Reworking a minibinder against BamB

A tyrosine lies beside a lysine on the surface of BamB, an outer membrane protein assembly factor from Rhodobacterales. Together with an exposed strand edge, they formed the site for a 94-residue minibinder. All structures and binding outcomes here were predicted by computer, and none came from an assay.

Target sequence: MSGPPDVAPVTVNGLRIDALHWGKDRGLGQNGGYVTATDPASDTELWAQKVYDITYGDKSPQKYDLFITKLTVVDDGAAVQITDQDGRVFHLDPATRAVRMIMAPVPDAPRPNPRKPS

Starting binder: MTPRELAREARRRLRASGLSAREILDLLAEILPDRRPLRRAGAEPEIDINPSGGPNGAWVVLRWPDGDEQAVFLTRAQLRRLRAAIEAAERRRR

Here is the predicted structure of the unmutated complex.
């Protein structure tokens, strides 16, 4: 598959959490960097939450979307851990939708990879 | 009325209403009682209704000046309820 990564959903506190890659199709401001919550009993999407801003700060790529690559459940179900293509790690609180960055990318030998397609 | 047309009308009504972002958030909380609380901290968000929400409803999108963004899905019935609530709130102000 040449598109964004295939990200397995997780279930936390009765909600299915999926990565949303094509946020612009939903009228959101970017592609990549969102998760959605679905009620699995009704298969109804309930909300979407932005995890990070995509900043296209370097000279070159206009089309670099930055996609989530992995979701895991951590803290005994109190948080969803979210990893992106730059290796950043975030925690989302599924009850409040609060998001915080836990791990920044390593900027030394390589700069963050805004040019690396996924 | 199609979901796109309903969403556009609700958006137009929202923008014409004079209601604050806090008032709109209160209306949303009443329409979606089982939803997780929407963010209320910090500056007030810009609130928009996206007519491209699919065949049965629309996304209400909230954008804060710090870049945070949240959305909730409203069904066609919930969009009608939101429009009616905006109208009722406007009547009380007159």
């Amino acid at each position: 598959m040449s598109g964004p990564p295939d990200v397995a959903p997780v279930t936390v506190n009765g909600l299915r959490i999926d990565a949303l890659h094509w946020g612009k199709d939903r009228g959101l401001g970017q592609n990549g960097g969102y998760v959605t919550a679905t009620d699995p009993a009704s298969d109804t999407e309930l909300w979407a939450q932005k995890v990070y801003d995509i900043t296209y700060g370097d000279k070159s790529p206009q089309k670099y979307d930055l996609f989530i690559t992995k979701l895991t459940v951590v803290d005994d179900g109190a948080a969803v851990q979210i990893t992106d293509q730059d290796g950043r790690v975030f925690h989302l609180d599924p009850a409040t939708r609060a998001v915080r960055m836990i791990m920044a990318p390593v900027p030394d030998a390589p700069r963050p990879n805004p040019r690396k397609p996924s | 009325m199609t979901p796109r047309e309903l969403a556009r009308e609700a958006r137009r009504r929202l923008r014409a209403s004079g209601l604050s972002a806090r008032e709109i958030l209160d209306l949303l909380a009443e329409i979606l009682p089982d939803r997780r609380p929407l963010r209320r901290a910090g500056a007030e968000p810009e609130i928009d209704i996206n007519p491209s929400g699919g065949p049965n409803g629309a996304w209400v999108v909230l954008r804060w000046p710090d870049g945070d963004e949240q959305a909730v899905f409203l069904t066609r019935a919930q969009l009608r309820r939101l429009r009616a609530a905006i109208e009722a709130a406007e009547r009380r102000r007159r």

The binder's third strand paired with the target's edge, with E69, A71 and F73 making backbone hydrogen bonds to target K50, A48 and L46, respectively. From the second strand, binder W59 rested against target R26, E45, W47 and A48. Each variant was built on the best design so far, called the parent.

The first variant was R63M+E69D. R63, in the second strand, hydrogen-bonded to the backbone of target G27. E69 lay against target Y34 and K50, with hydrogen bonds to Y34 and the G29 backbone and a salt bridge to K50. What followed was a large drop in predicted binding. No reliable bound structure emerged, perhaps because two polar anchors were disturbed at once.

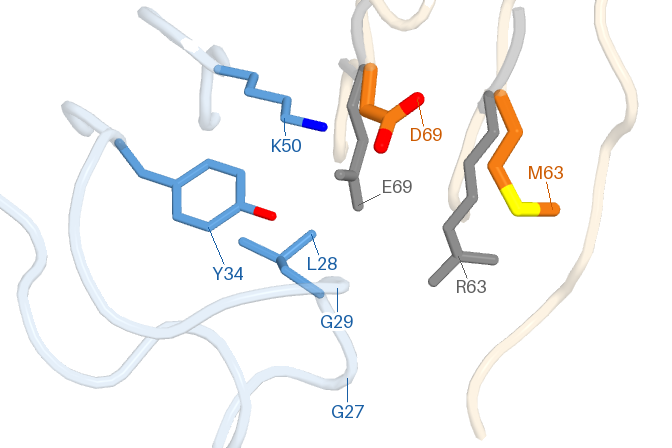
R63M+E69D laid onto the parent's pose, with old side chains gray, new ones orange and target G27, Y34 and K50 blue. Throughout, dashed lines are the polar contacts of just the one model drawn; the text counts only contacts that most of the models share.

S52I+E69K changed a loop serine that grazed target D25 and R26, along with the same glutamate. Predicted recognition of the target deteriorated sharply. The binder could not be placed with confidence, and a positive charge facing target K50 was a plausible cause.

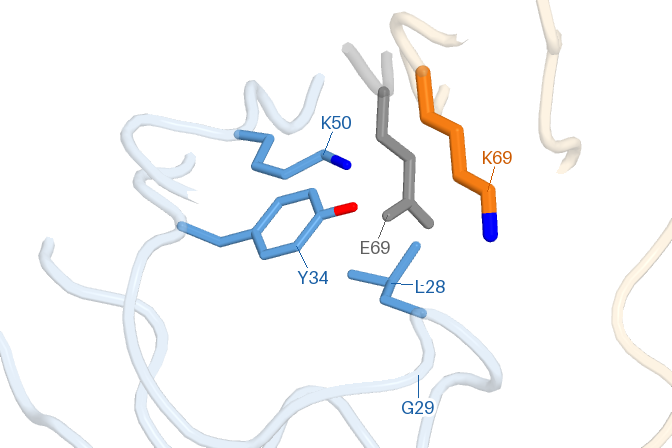
E69K beside target L28, G29, Y34 and K50.

R63Y+D66L replaced the arginine bonded to target G27 and a loop aspartate with no lasting target contact. Introduced together, they severely impaired modelled binding and left no dependable pose. Tyrosine may have been unable to mimic arginine's flexible reach, although D66L could also have contributed.

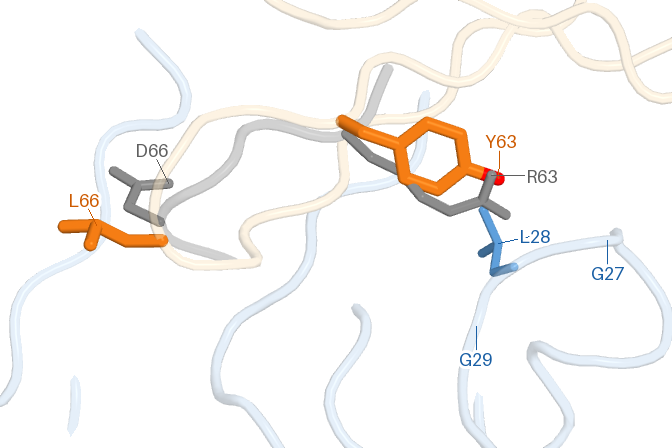
R63Y+D66L overlaid on the parent's pose near target G27, L28 and G29.

R35W+E69Q altered a loop arginine resting on target L46 and the glutamate paired with target K50. Predicted affinity was badly compromised. Glutamine cannot form that salt bridge and tryptophan adds rigid bulk, but there was no trustworthy structure to show which mattered.

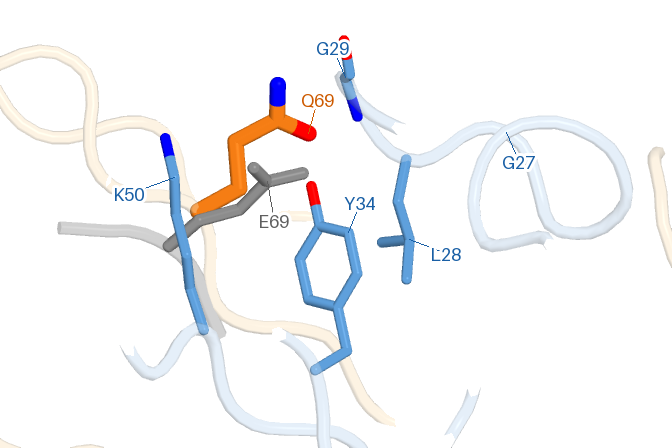
E69Q superimposed on the parent's pose beside target Y34 and K50.

E69S+A71L changed the two strand residues whose backbones paired with target K50 and A48. In silico, affinity fell far below the parent's, and the binding pose was uncertain. Serine was probably too short to reach the glutamate's partners, while leucine may have crowded the paired strands.

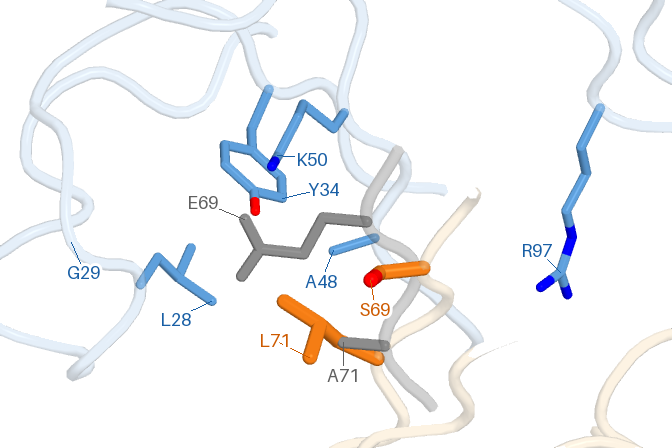
E69S+A71L among target L28, Y34, A48, K50 and R97.

G67A+E69A put alanine at two positions that both bonded to target K50. Relative to the parent, this made a much poorer predicted binder, with no convincing pose. Alanine lacks glutamate's reach and charge, and it may also have restricted a backbone shape that glycine allowed.

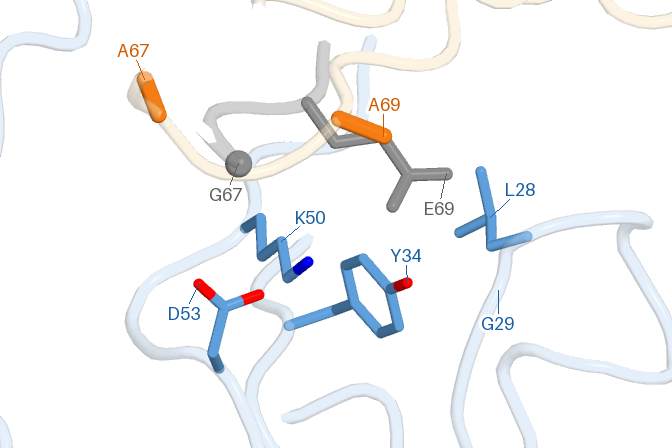
G67A+E69A laid onto the parent's pose near target Y34, K50 and D53.

Next the binder was changed by E69D+V72I, shortening the glutamate at target Y34 and K50 and enlarging a strand valine that skimmed target L46, W47 and R97. Predicted binding was impaired. D69 kept the salt bridge and the bonds to target Y34 and G29, but the backbone pairing with K50 disappeared, as did that of binder F73 with target L46. I72 made no steady contact. The shorter acid may have reached its partners by pulling the strand out of line.

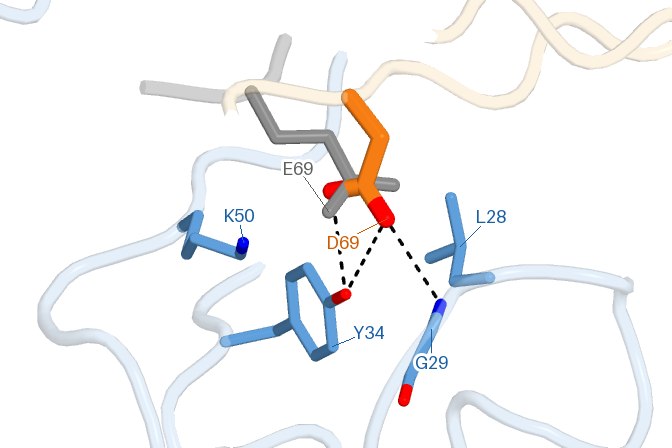
E69D against target L28, G29, Y34 and K50.

In R36A+Q70V, the loop arginine had only brushed target W47 and R97, while the strand glutamine had hydrogen-bonded to target Q49 and leaned on R97. Predicted recognition improved, and this variant became the parent. V70 packed against both Q49 and R97, and the A36 backbone bonded to R97. Binder W59 also gained a bond to the target's R26 backbone, and F73 settled against target L46. Valine favors strands and may have steadied this one, though neither change was tested alone.

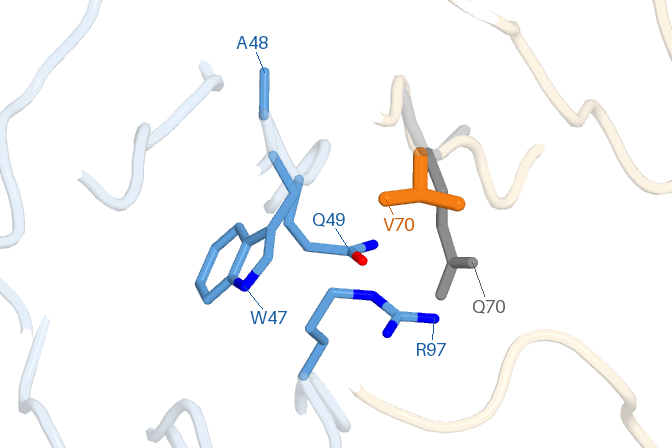
Q70V beside target W47, A48, Q49 and R97.

A36Q+N50L replaced that new alanine, bonded to target R97, and a first-strand asparagine bonded to the backbone of target G27. The pair had no appreciable effect on predicted binding, so the parent stayed. Both new residues made only glancing contacts, suggesting that the two lost hydrogen bonds contributed little.

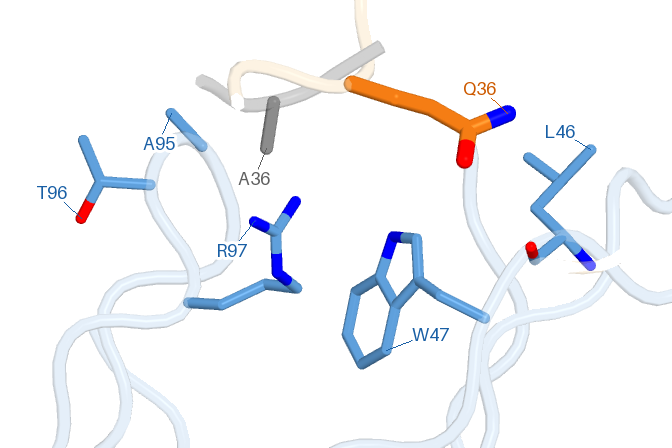
A36Q near target L46, W47 and R97.

R35E+A71E introduced two acids. R35 had touched target L46 and bonded to its backbone, and A71 had paired with target A48. Computed affinity was heavily compromised, with no reliable pose. A charge at position 71 may have been hard to bury near target L28, and one at 35 may have been repelled by target D39.

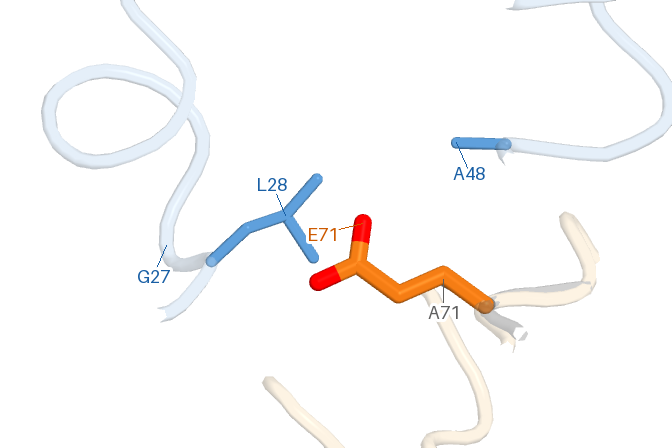
A71E overlaid on the parent's pose by target G27, L28 and A48.

A36I+P37K changed two loop residues whose backbones bonded to target R97. In silico, affinity improved over the parent, and both changes were carried forward. K37 kept its backbone bond, I36 touched the target only lightly, and binder R35 lost its packing against target L46. These contacts did not explain the gain.

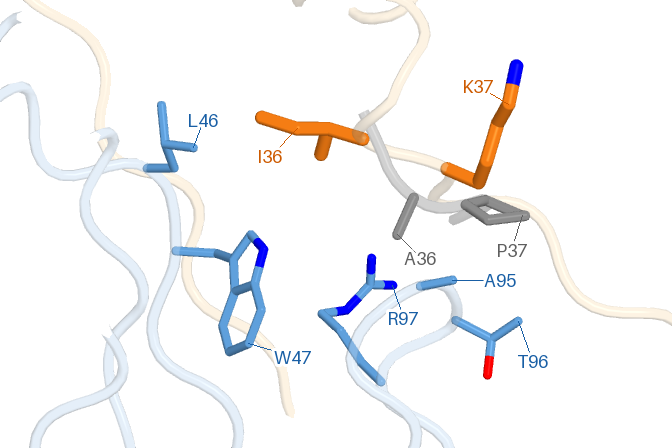
A36I+P37K near target L46, W47, A95 and R97.

L14I+F73V combined a helix position lacking steady target contact with the phenylalanine lying on target E45 and L46. The result was a poorer predicted binder than the parent. V73 retained those contacts, but binder W59 lost its bond to target R26 and its packing on W47, and V70 lost contact with target Q49. The aromatic ring may have braced its neighbors, though an effect of L14I on the fold remained possible.

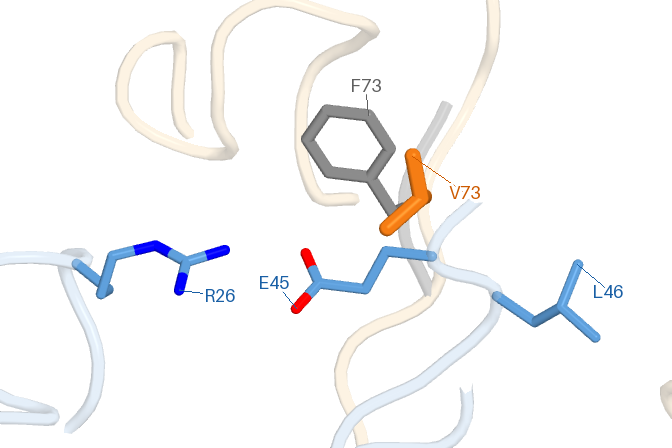
F73V beside target R26, E45 and L46.

G53K+E69Q changed a loop glycine whose backbone bonded to target R26, plus the glutamate at target Y34 and K50. What followed was weaker predicted binding. Q69 preserved the packing and the Y34 hydrogen bond but had no salt bridge, and both K53 and binder W59 lacked their earlier bonds to target R26. Losses at either site could have been responsible.

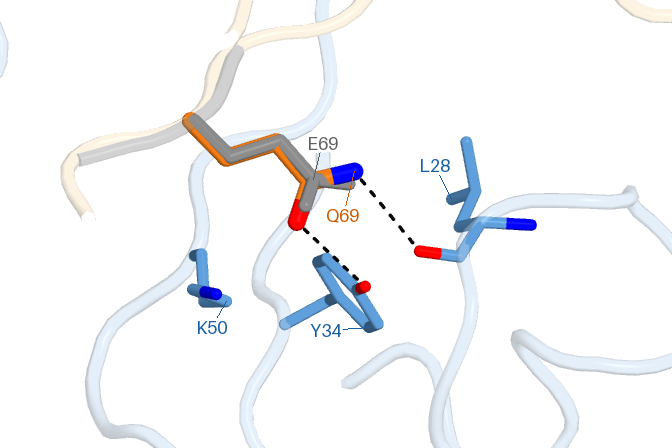
E69Q against target L28, Y34 and K50.

K37R+E69Y exchanged the loop lysine, whose backbone bonded to target R97, and the glutamate bridging to target K50. Predicted recognition deteriorated greatly, leaving no credible pose. Since lysine to arginine is a mild change, the likelier cause was a bulky ring fitting poorly beside target Y34.

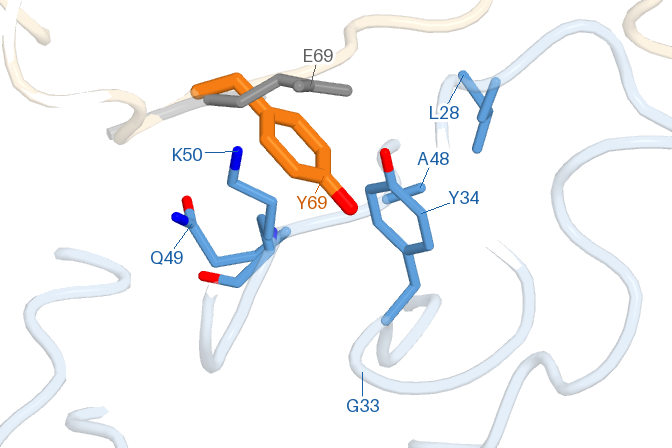
E69Y superimposed on the parent's pose among target L28, Y34, Q49 and K50.

K37I+V70I replaced the same lysine and the valine nestled against target Q49 and R97. Together they impaired modelled binding. I37 kept the backbone bond to R97, while I70 touched target W47 and R97 but no longer Q49. The extra carbon may have spoiled a close fit, or the loop may have preferred a polar side chain.

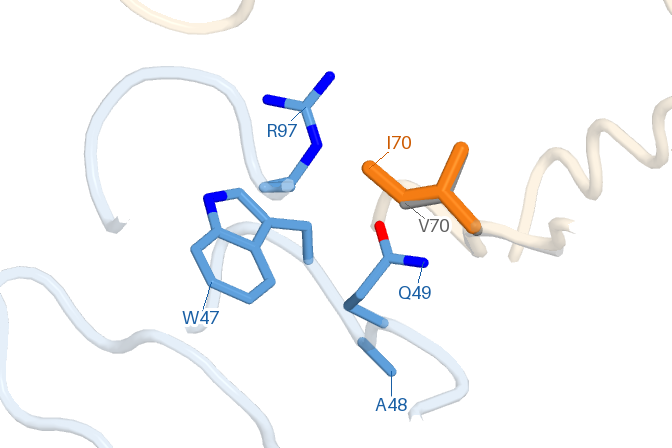
V70I beside target W47, A48, Q49 and R97.

W59L+F73G removed two aromatic rings, one spanning target R26, L28, W47 and A48, the other covering target E45 and L46. Predicted affinity was compromised. L59 reached only L28, and G73 held no steady contact, even through its backbone. The smaller residues probably left too much of this surface uncovered.

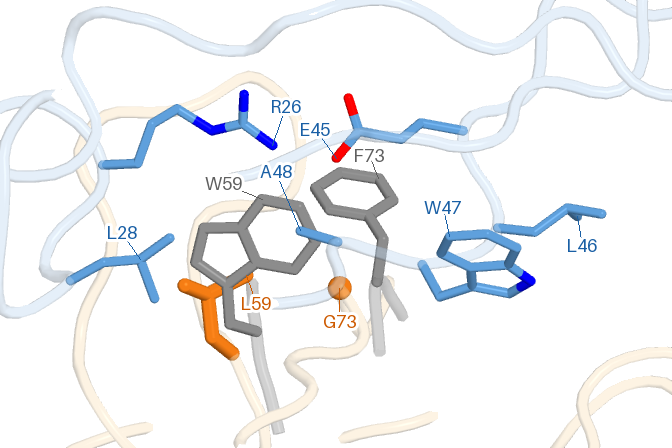
W59L+F73G facing target R26, L28, E45, L46, W47 and A48.

E69M+V72L replaced the glutamate bonded to target Y34 and K50, and the valine that lightly touched target L46 and W47. Relative to the parent, this made a better predicted binder, and both changes were kept. M69 gave up the salt bridge and the Y34 hydrogen bond but preserved the packing and strand pairing, while L72 remained peripheral. Methionine may have suited the tyrosine ring and the lysine's carbon chain without the cost of stripping water from a polar group, a cost glutamine would have paid with no salt bridge in return. V72L may also have helped.

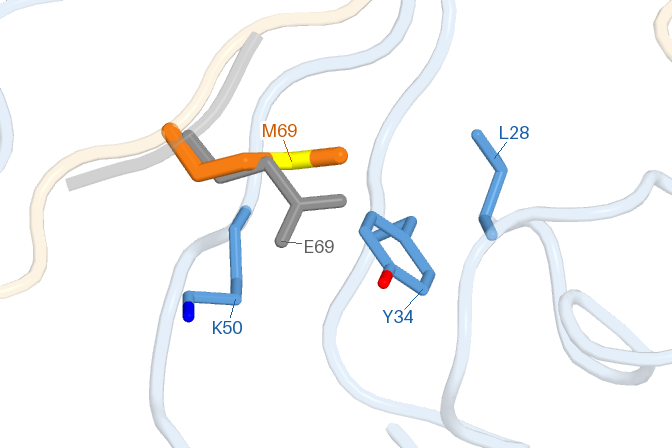
E69M against target L28, Y34 and K50.

That variant was the best overall. It carried R36I+P37K+E69M+Q70V+V72L and was predicted to bind far better than the starting design.

Final binder: MTPRELAREARRRLRASGLSAREILDLLAEILPDRIKLRRAGAEPEIDINPSGGPNGAWVVLRWPDGDMVALFLTRAQLRRLRAAIEAAERRRR

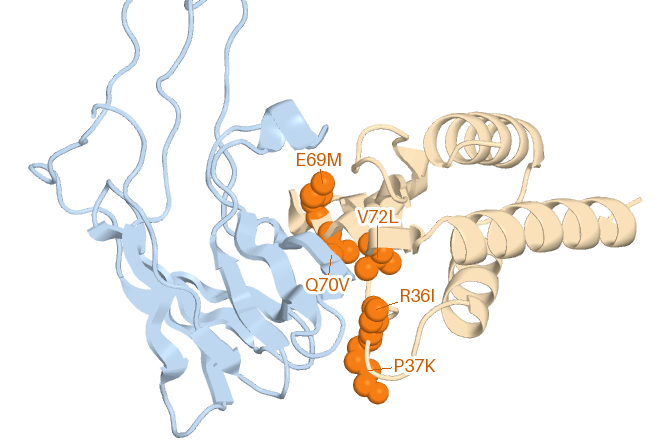
The final complex, with the target pale blue, the binder pale orange and side chains that differ from the start as orange spheres.

The predictions favored a binder whose positions 69, 71 and 73 paired backbone to backbone with target K50, A48 and L46. Position 69 did best with a long, unbranched side chain against target Y34 and K50, either methionine or, behind it, glutamate. The best design also had valine at 70 against target Q49 and R97, a small alanine at 71, and aromatic rings at 59 and 73. Around that core, binder R35 formed a salt bridge with target D39, and the backbones of loop residues 37 and 53 bonded to target R97 and R26.

Because changes always came in pairs, the warnings are tentative. The predictions disfavored short, positive, amide or aromatic side chains at binder position 69, bulk or charge at 71, smaller residues at 59 and 73, and replacement of R35 or R63.